# Mutations in an antibody Fv modelled against a DUF6898 protein

The target is a DUF6898 domain-containing protein from Rhodospirillaceae.

Target sequence: MARHQDPQPDTVLFEFVYQGAFVRVSAIDPQTNTEVRMVGDPNLSRESLKAAALRKLIWVMRRDGKLR

Starting Fv, numbered sequentially along each chain: VH: EVQLVESGGGLVKPGGSLRLSCAASGYSIIMGDIHWVRQAPGKGLEWIGYIDPDEDKIHYNEKFKTRFTISVDKAKNSAYLQMNSLRAEDTAVYYCTRGDDAGRSLDYWGQGTLVTVSS VL: DIQMTQSPSSLSASVGDRVTITCRASEDVSNYLAWYQQKPGKVPKLLIYDASKLQTGVPSRFSGTGSGTDYTLTISSLQPEDVATYFCQQYYYLPFTFGQGTKLEIK

All structures and binding effects here are computed rather than measured, and may be mistaken.

## The binding loops along the target helix

Light Y92E, in CDR-L3, is predicted to destabilize the complex. The tyrosine lies against target R62 and hydrogen-bonds to it. Glutamate could in principle pair with that arginine, but the mutant has no reliable pose, so its contacts cannot be read. The starting design remains the template.

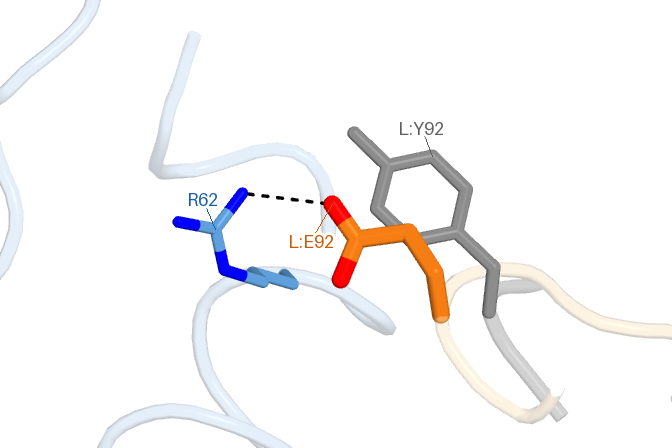
Light Y92E beside target R62, with the old side chain in gray, the new one in orange and target residues in blue. Here and below, any dashes link polar atoms that lie close in one sampled model; the text counts only contacts that most of the models share.

With heavy K57E, in CDR-H2, the modelled interaction gets stronger. The lysine has no stable partner, whereas glutamate forms a salt bridge with target R63. Reversing the charge beside an arginine probably outweighs the accompanying losses: heavy M31 leaves target G40, and heavy D54 leaves target R37 and V39. This mutant becomes the template.

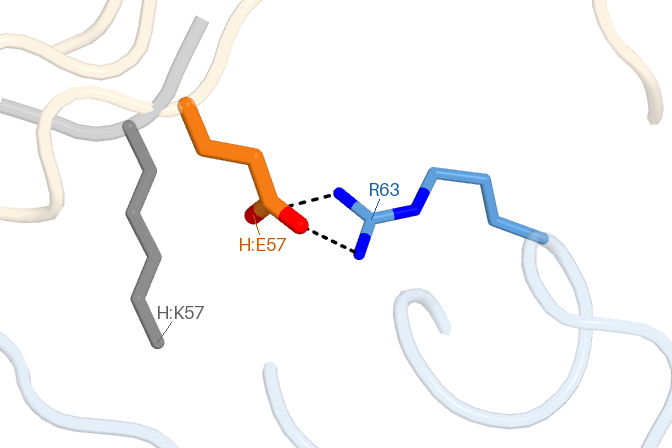
Heavy K57E with target R63.

Heavy M31V/A102V combined with light F96R makes the modelled interface deteriorate sharply. In the template, heavy M31 rests on target F22 and V39, heavy A102 on target K56, and light F96 on target W59. The mutant cannot be placed with confidence. An arginine facing so basic a helix is a plausible liability, but the mutations are not tested separately, and none is kept.

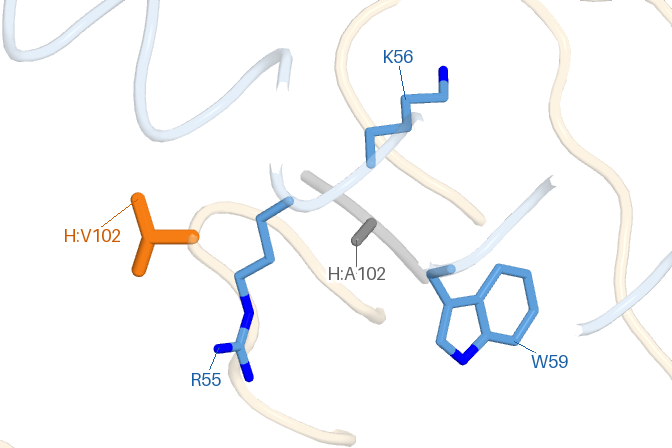
Heavy A102V, laid onto the template's pose, with target R55, K56 and W59.

Light Y92H weakens the modelled interaction and is discarded. Histidine still lies against target R62 but lacks the tyrosine's hydrogen bond. Heavy H59 also loses touch with target R63, and light Y93 with target R62. New packing by heavy M31, heavy D54 and light Y32 apparently does not compensate.

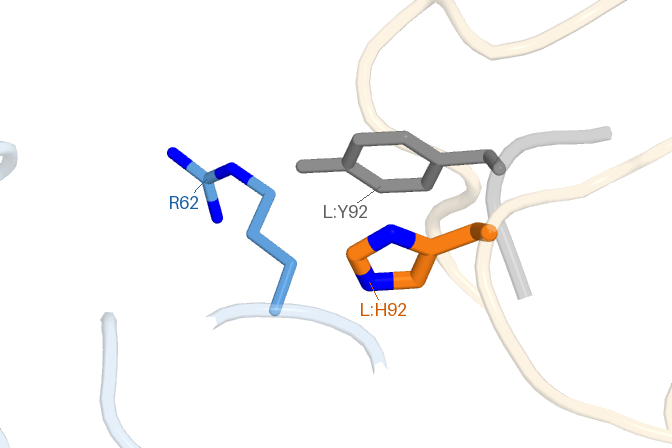
Light Y92H with target R62.

## CDR-H3, CDR-H2 and CDR-L2 near the target's basic residues

The modelled interface improves with heavy G103E, in CDR-H3. Glycine only grazes target W59, while glutamate lies along target R55, forming a salt bridge and a backbone hydrogen bond. Heavy R104 is no longer close to the like charge of R55, and heavy D101 gains a salt bridge with target K56. Better charge matching is the likely explanation, and the mutation joins the template.

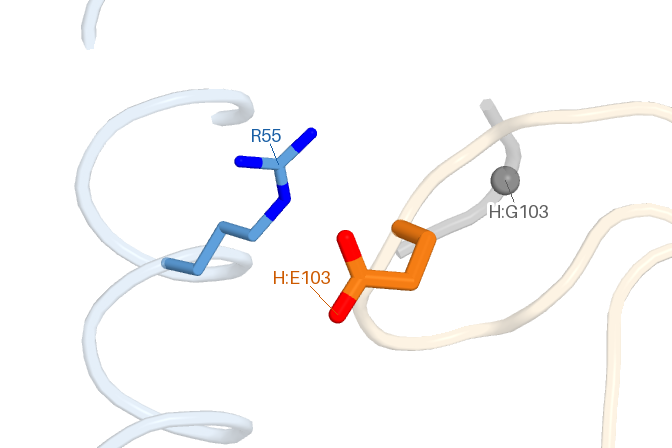
Heavy G103E with target R55, the previous binder laid onto the new pose.

Heavy D54Y together with light D50W is predicted to destabilize the complex. Heavy D54 in CDR-H2 forms a salt bridge with target R24, and light D50 in CDR-L2 does the same with target R55. The tyrosine spreads over target R24, R37, M38 and V39, but the tryptophan finds no lasting contact, and the backbone hydrogen bonds from heavy A102 and E103 to R55 disappear. The added packing seems a poor exchange for the charge pairs, and neither mutation is retained.

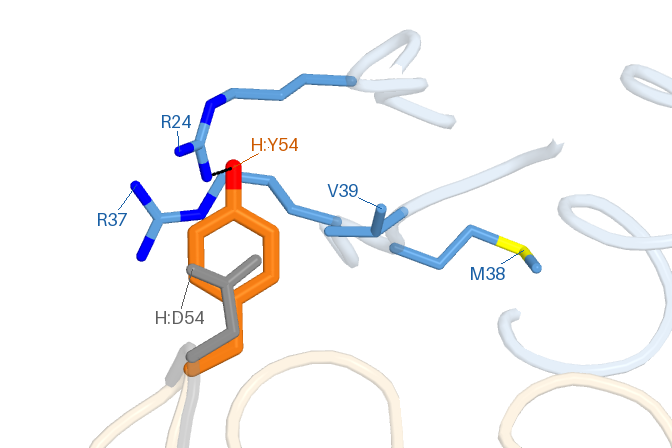
Heavy D54Y with target R24, R37, M38 and V39.

## The surroundings of target W59 and R63

For heavy H59W/R104M with light Y91W, the modelled interaction gets much weaker. In the template, heavy H59 touches and hydrogen-bonds to target R63, heavy R104 rests on target W59 near the like-charged K56, and light Y91 makes a backbone hydrogen bond with W59. No dependable pose emerges for the mutant. The tryptophans may crowd the site, though no single mutation can be blamed. The template stands.

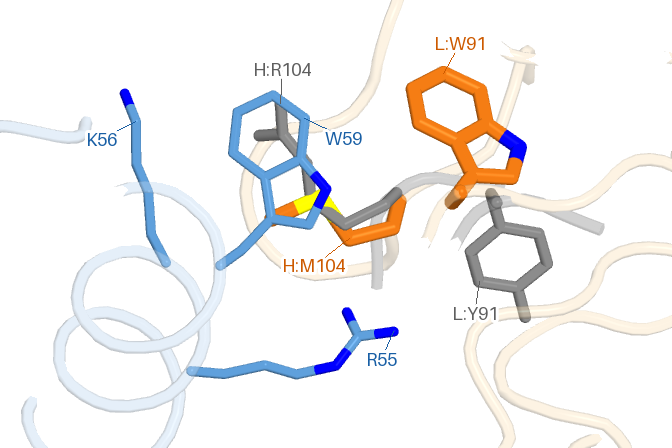
Heavy R104M and light Y91W with target R55, K56 and W59.

Heavy Y50G, in CDR-H2, is predicted to destabilize the complex greatly and is dropped. The tyrosine ring sits against target W59 while the residue hydrogen-bonds to target R63. Glycine does neither, and heavy E57 also stops packing against R63. The position appears to need a side chain that reaches both helix residues.

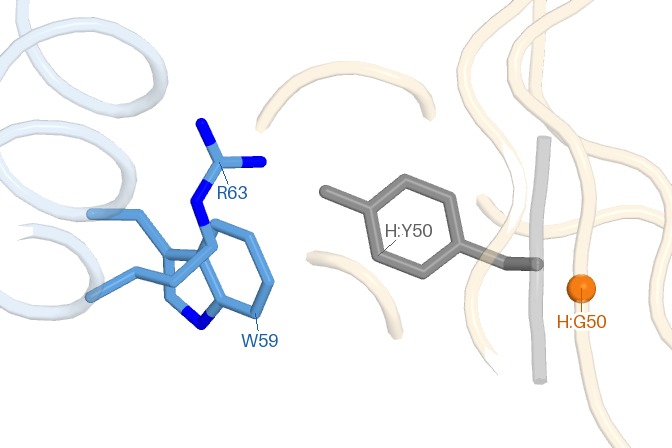
Heavy Y50G with target W59 and R63.

The modelled interface deteriorates severely with light Y32S/Y91F/L94Q, leaving the template unchanged. Light Y32 in CDR-L1 covers target R55 and W59, light Y91 makes its backbone hydrogen bond with W59, and light L94 contacts target W59 and R63. The mutant's pose is too uncertain to interpret. Serine and glutamine would thin the nonpolar cover around the target tryptophan, which is a possible cause, although the individual effects are unresolved.

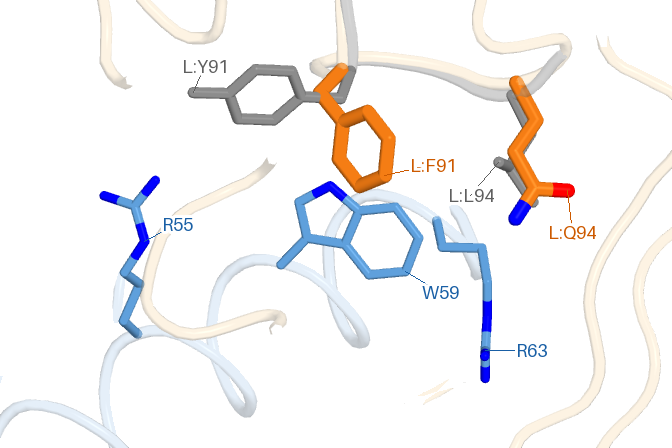
Light L94Q and Y91F, laid onto the template's pose, with target R55, W59 and R63.

## The heavy chain between the target's strands and helix

Heavy D101E, in CDR-H3, leaves the modelled interaction about as strong as before. Aspartate packs against target K56 and pairs with its charge. The longer glutamate instead meets target M38 and hydrogen-bonds to the backbone of target V39. The exchange of helix contacts for strand contacts seems roughly even, and the template keeps D101.

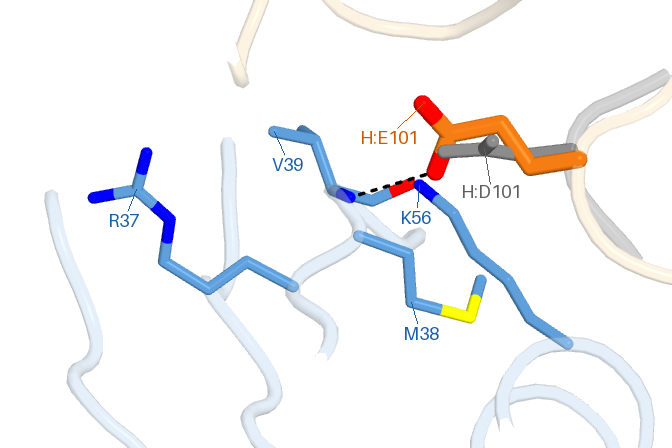
Heavy D101E with target R37, M38, V39 and K56.

With heavy E57F/E103Y, the modelled interaction becomes far weaker. The rings still lie against target R63 and R55, respectively, and heavy Y103 preserves the backbone hydrogen bond, but the salt bridges are gone. Heavy H59 also loses its hold on R63. These arginines seem better served by negative charge than by aromatic packing, so the glutamates stay.

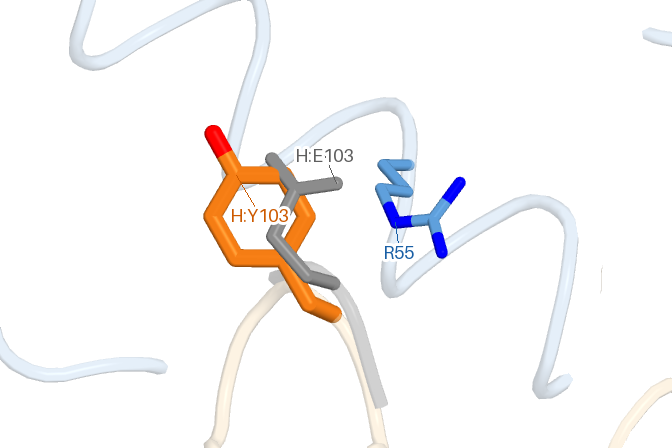
Heavy E103Y with target R55.

Heavy D54E/D101Y is predicted to stabilize the complex. Where heavy D54 pairs only with target R24, the longer E54 forms salt bridges with both R24 and R37 and packs against them and target V39. Heavy Y101 gives up the salt bridge with target K56 and settles on target M38, while heavy M31 regains target G40. Extending the acid's reach may be what helps, but neither mutation is isolated. Both enter the template.

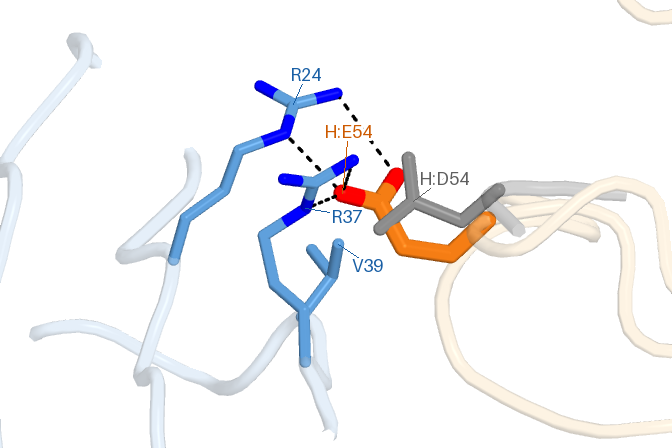
Heavy D54E with target R24, R37 and V39.

The modelled interface is essentially unchanged by heavy A102Y. Alanine touches target A52 and makes a backbone hydrogen bond with target R55. Tyrosine preserves these and also reaches target M38 and L44. The contacts do not explain why the extra packing brings no gain, and the template retains alanine.

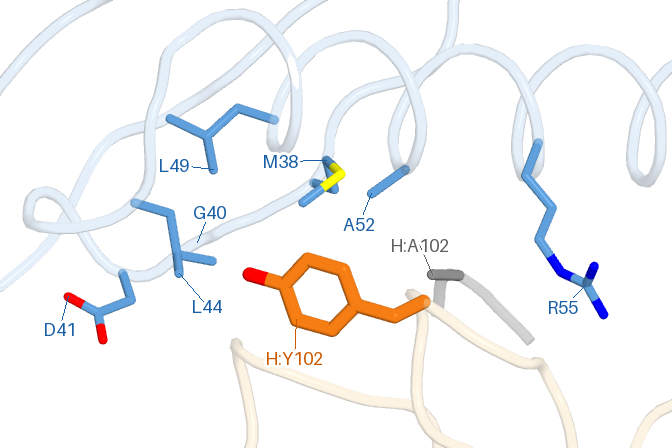
Heavy A102Y with target M38, G40, D41, L44, L49, A52 and R55.

Heavy Y50L makes the modelled interaction much weaker and is not adopted. Like glycine, leucine keeps neither the packing against target W59 nor the hydrogen bond to target R63. Heavy E55 gains a salt bridge with target K56, apparently to little benefit. A nonpolar side chain alone seems insufficient here, pointing to the tyrosine's length, ring or hydroxyl.

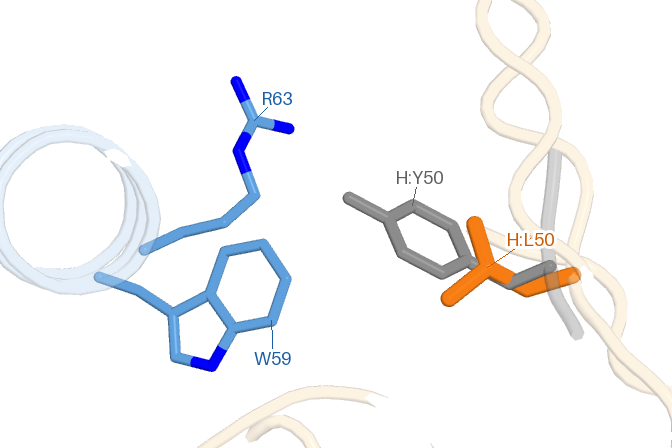
Heavy Y50L with target W59 and R63.

## CDR-H3 and CDR-L3 at target W59 and R62

When heavy R104I is combined with light Y91M/Y92H, the modelled interface improves. Heavy I104 keeps the contact with target W59 without bringing a positive charge to the basic helix. Light M91 retains the backbone hydrogen bond with W59. Light H92 stays against target R62 and now hydrogen-bonds to its backbone. Heavy Y101 gains a hydrogen bond to target K56 and packing against W59, and light S30 reaches R62, although heavy E103 loses its backbone bond to target R55.

Charge removal may contribute, but no mutation can be credited individually. Y92H alone is unfavorable in an earlier template, so its effect probably depends on its neighbors. All three mutations are kept.

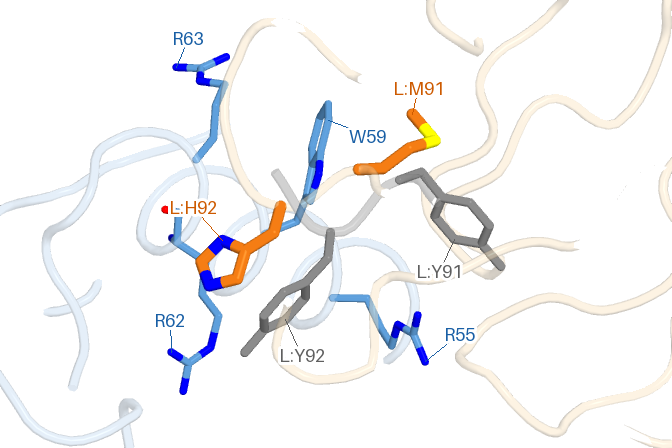
Light Y92H and Y91M with target R55, W59, R62 and R63.

## The resulting interface

The best design carries heavy D54E/K57E/D101Y/G103E/R104I and light Y91M/Y92H. Its modelled interaction is far stronger than that of the starting Fv, and its pose is predicted with confidence.

Final sequence: VH: EVQLVESGGGLVKPGGSLRLSCAASGYSIIMGDIHWVRQAPGKGLEWIGYIDPEEDEIHYNEKFKTRFTISVDKAKNSAYLQMNSLRAEDTAVYYCTRGDYAEISLDYWGQGTLVTVSS VL: DIQMTQSPSSLSASVGDRVTITCRASEDVSNYLAWYQQKPGKVPKLLIYDASKLQTGVPSRFSGTGSGTDYTLTISSLQPEDVATYFCQQMHYLPFTFGQGTKLEIK

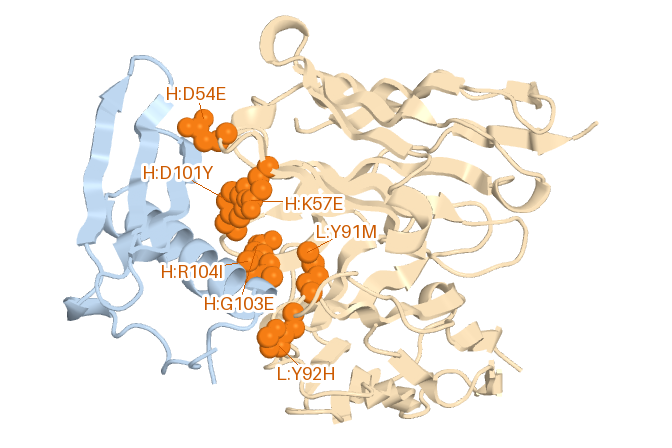
The whole final complex, with the target in pale blue, the binder in pale orange and side chains that differ from the start as orange spheres.

The predictions favor acidic side chains facing the target's basic residues. Heavy E57 pairs with target R63, heavy D52 with K56, heavy E54 with R24 and R37, heavy E55 with R37, and light D50 with R55. Glutamate at heavy 103 is also favored when introduced, although it has no steady contact in the final model. Acid does not suit every site near an arginine, as light Y92E shows.

Around target W59, the models favor aromatic and nonpolar side chains: heavy Y50, Y101 and I104, and light Y32 and F96. Heavy Y50 has the clearest support, since both replacements are very costly. Heavy H59 and light L94 flank target R63, and light 92 offers R62 packing and a hydrogen bond, through tyrosine or, in the final setting, histidine. On the strands, heavy I30 and M31 cover target F22 and V39, though their importance is not tested in isolation.

The predictions argue against shortening heavy Y50, exchanging salt-bridging acids for aromatic rings at heavy 57 and 103 together or at heavy 54 and light 50 together, and, less certainly, placing positive charge or stripping nonpolar cover near the helix. Extra bulk alone, as at heavy 102, brings no predicted gain.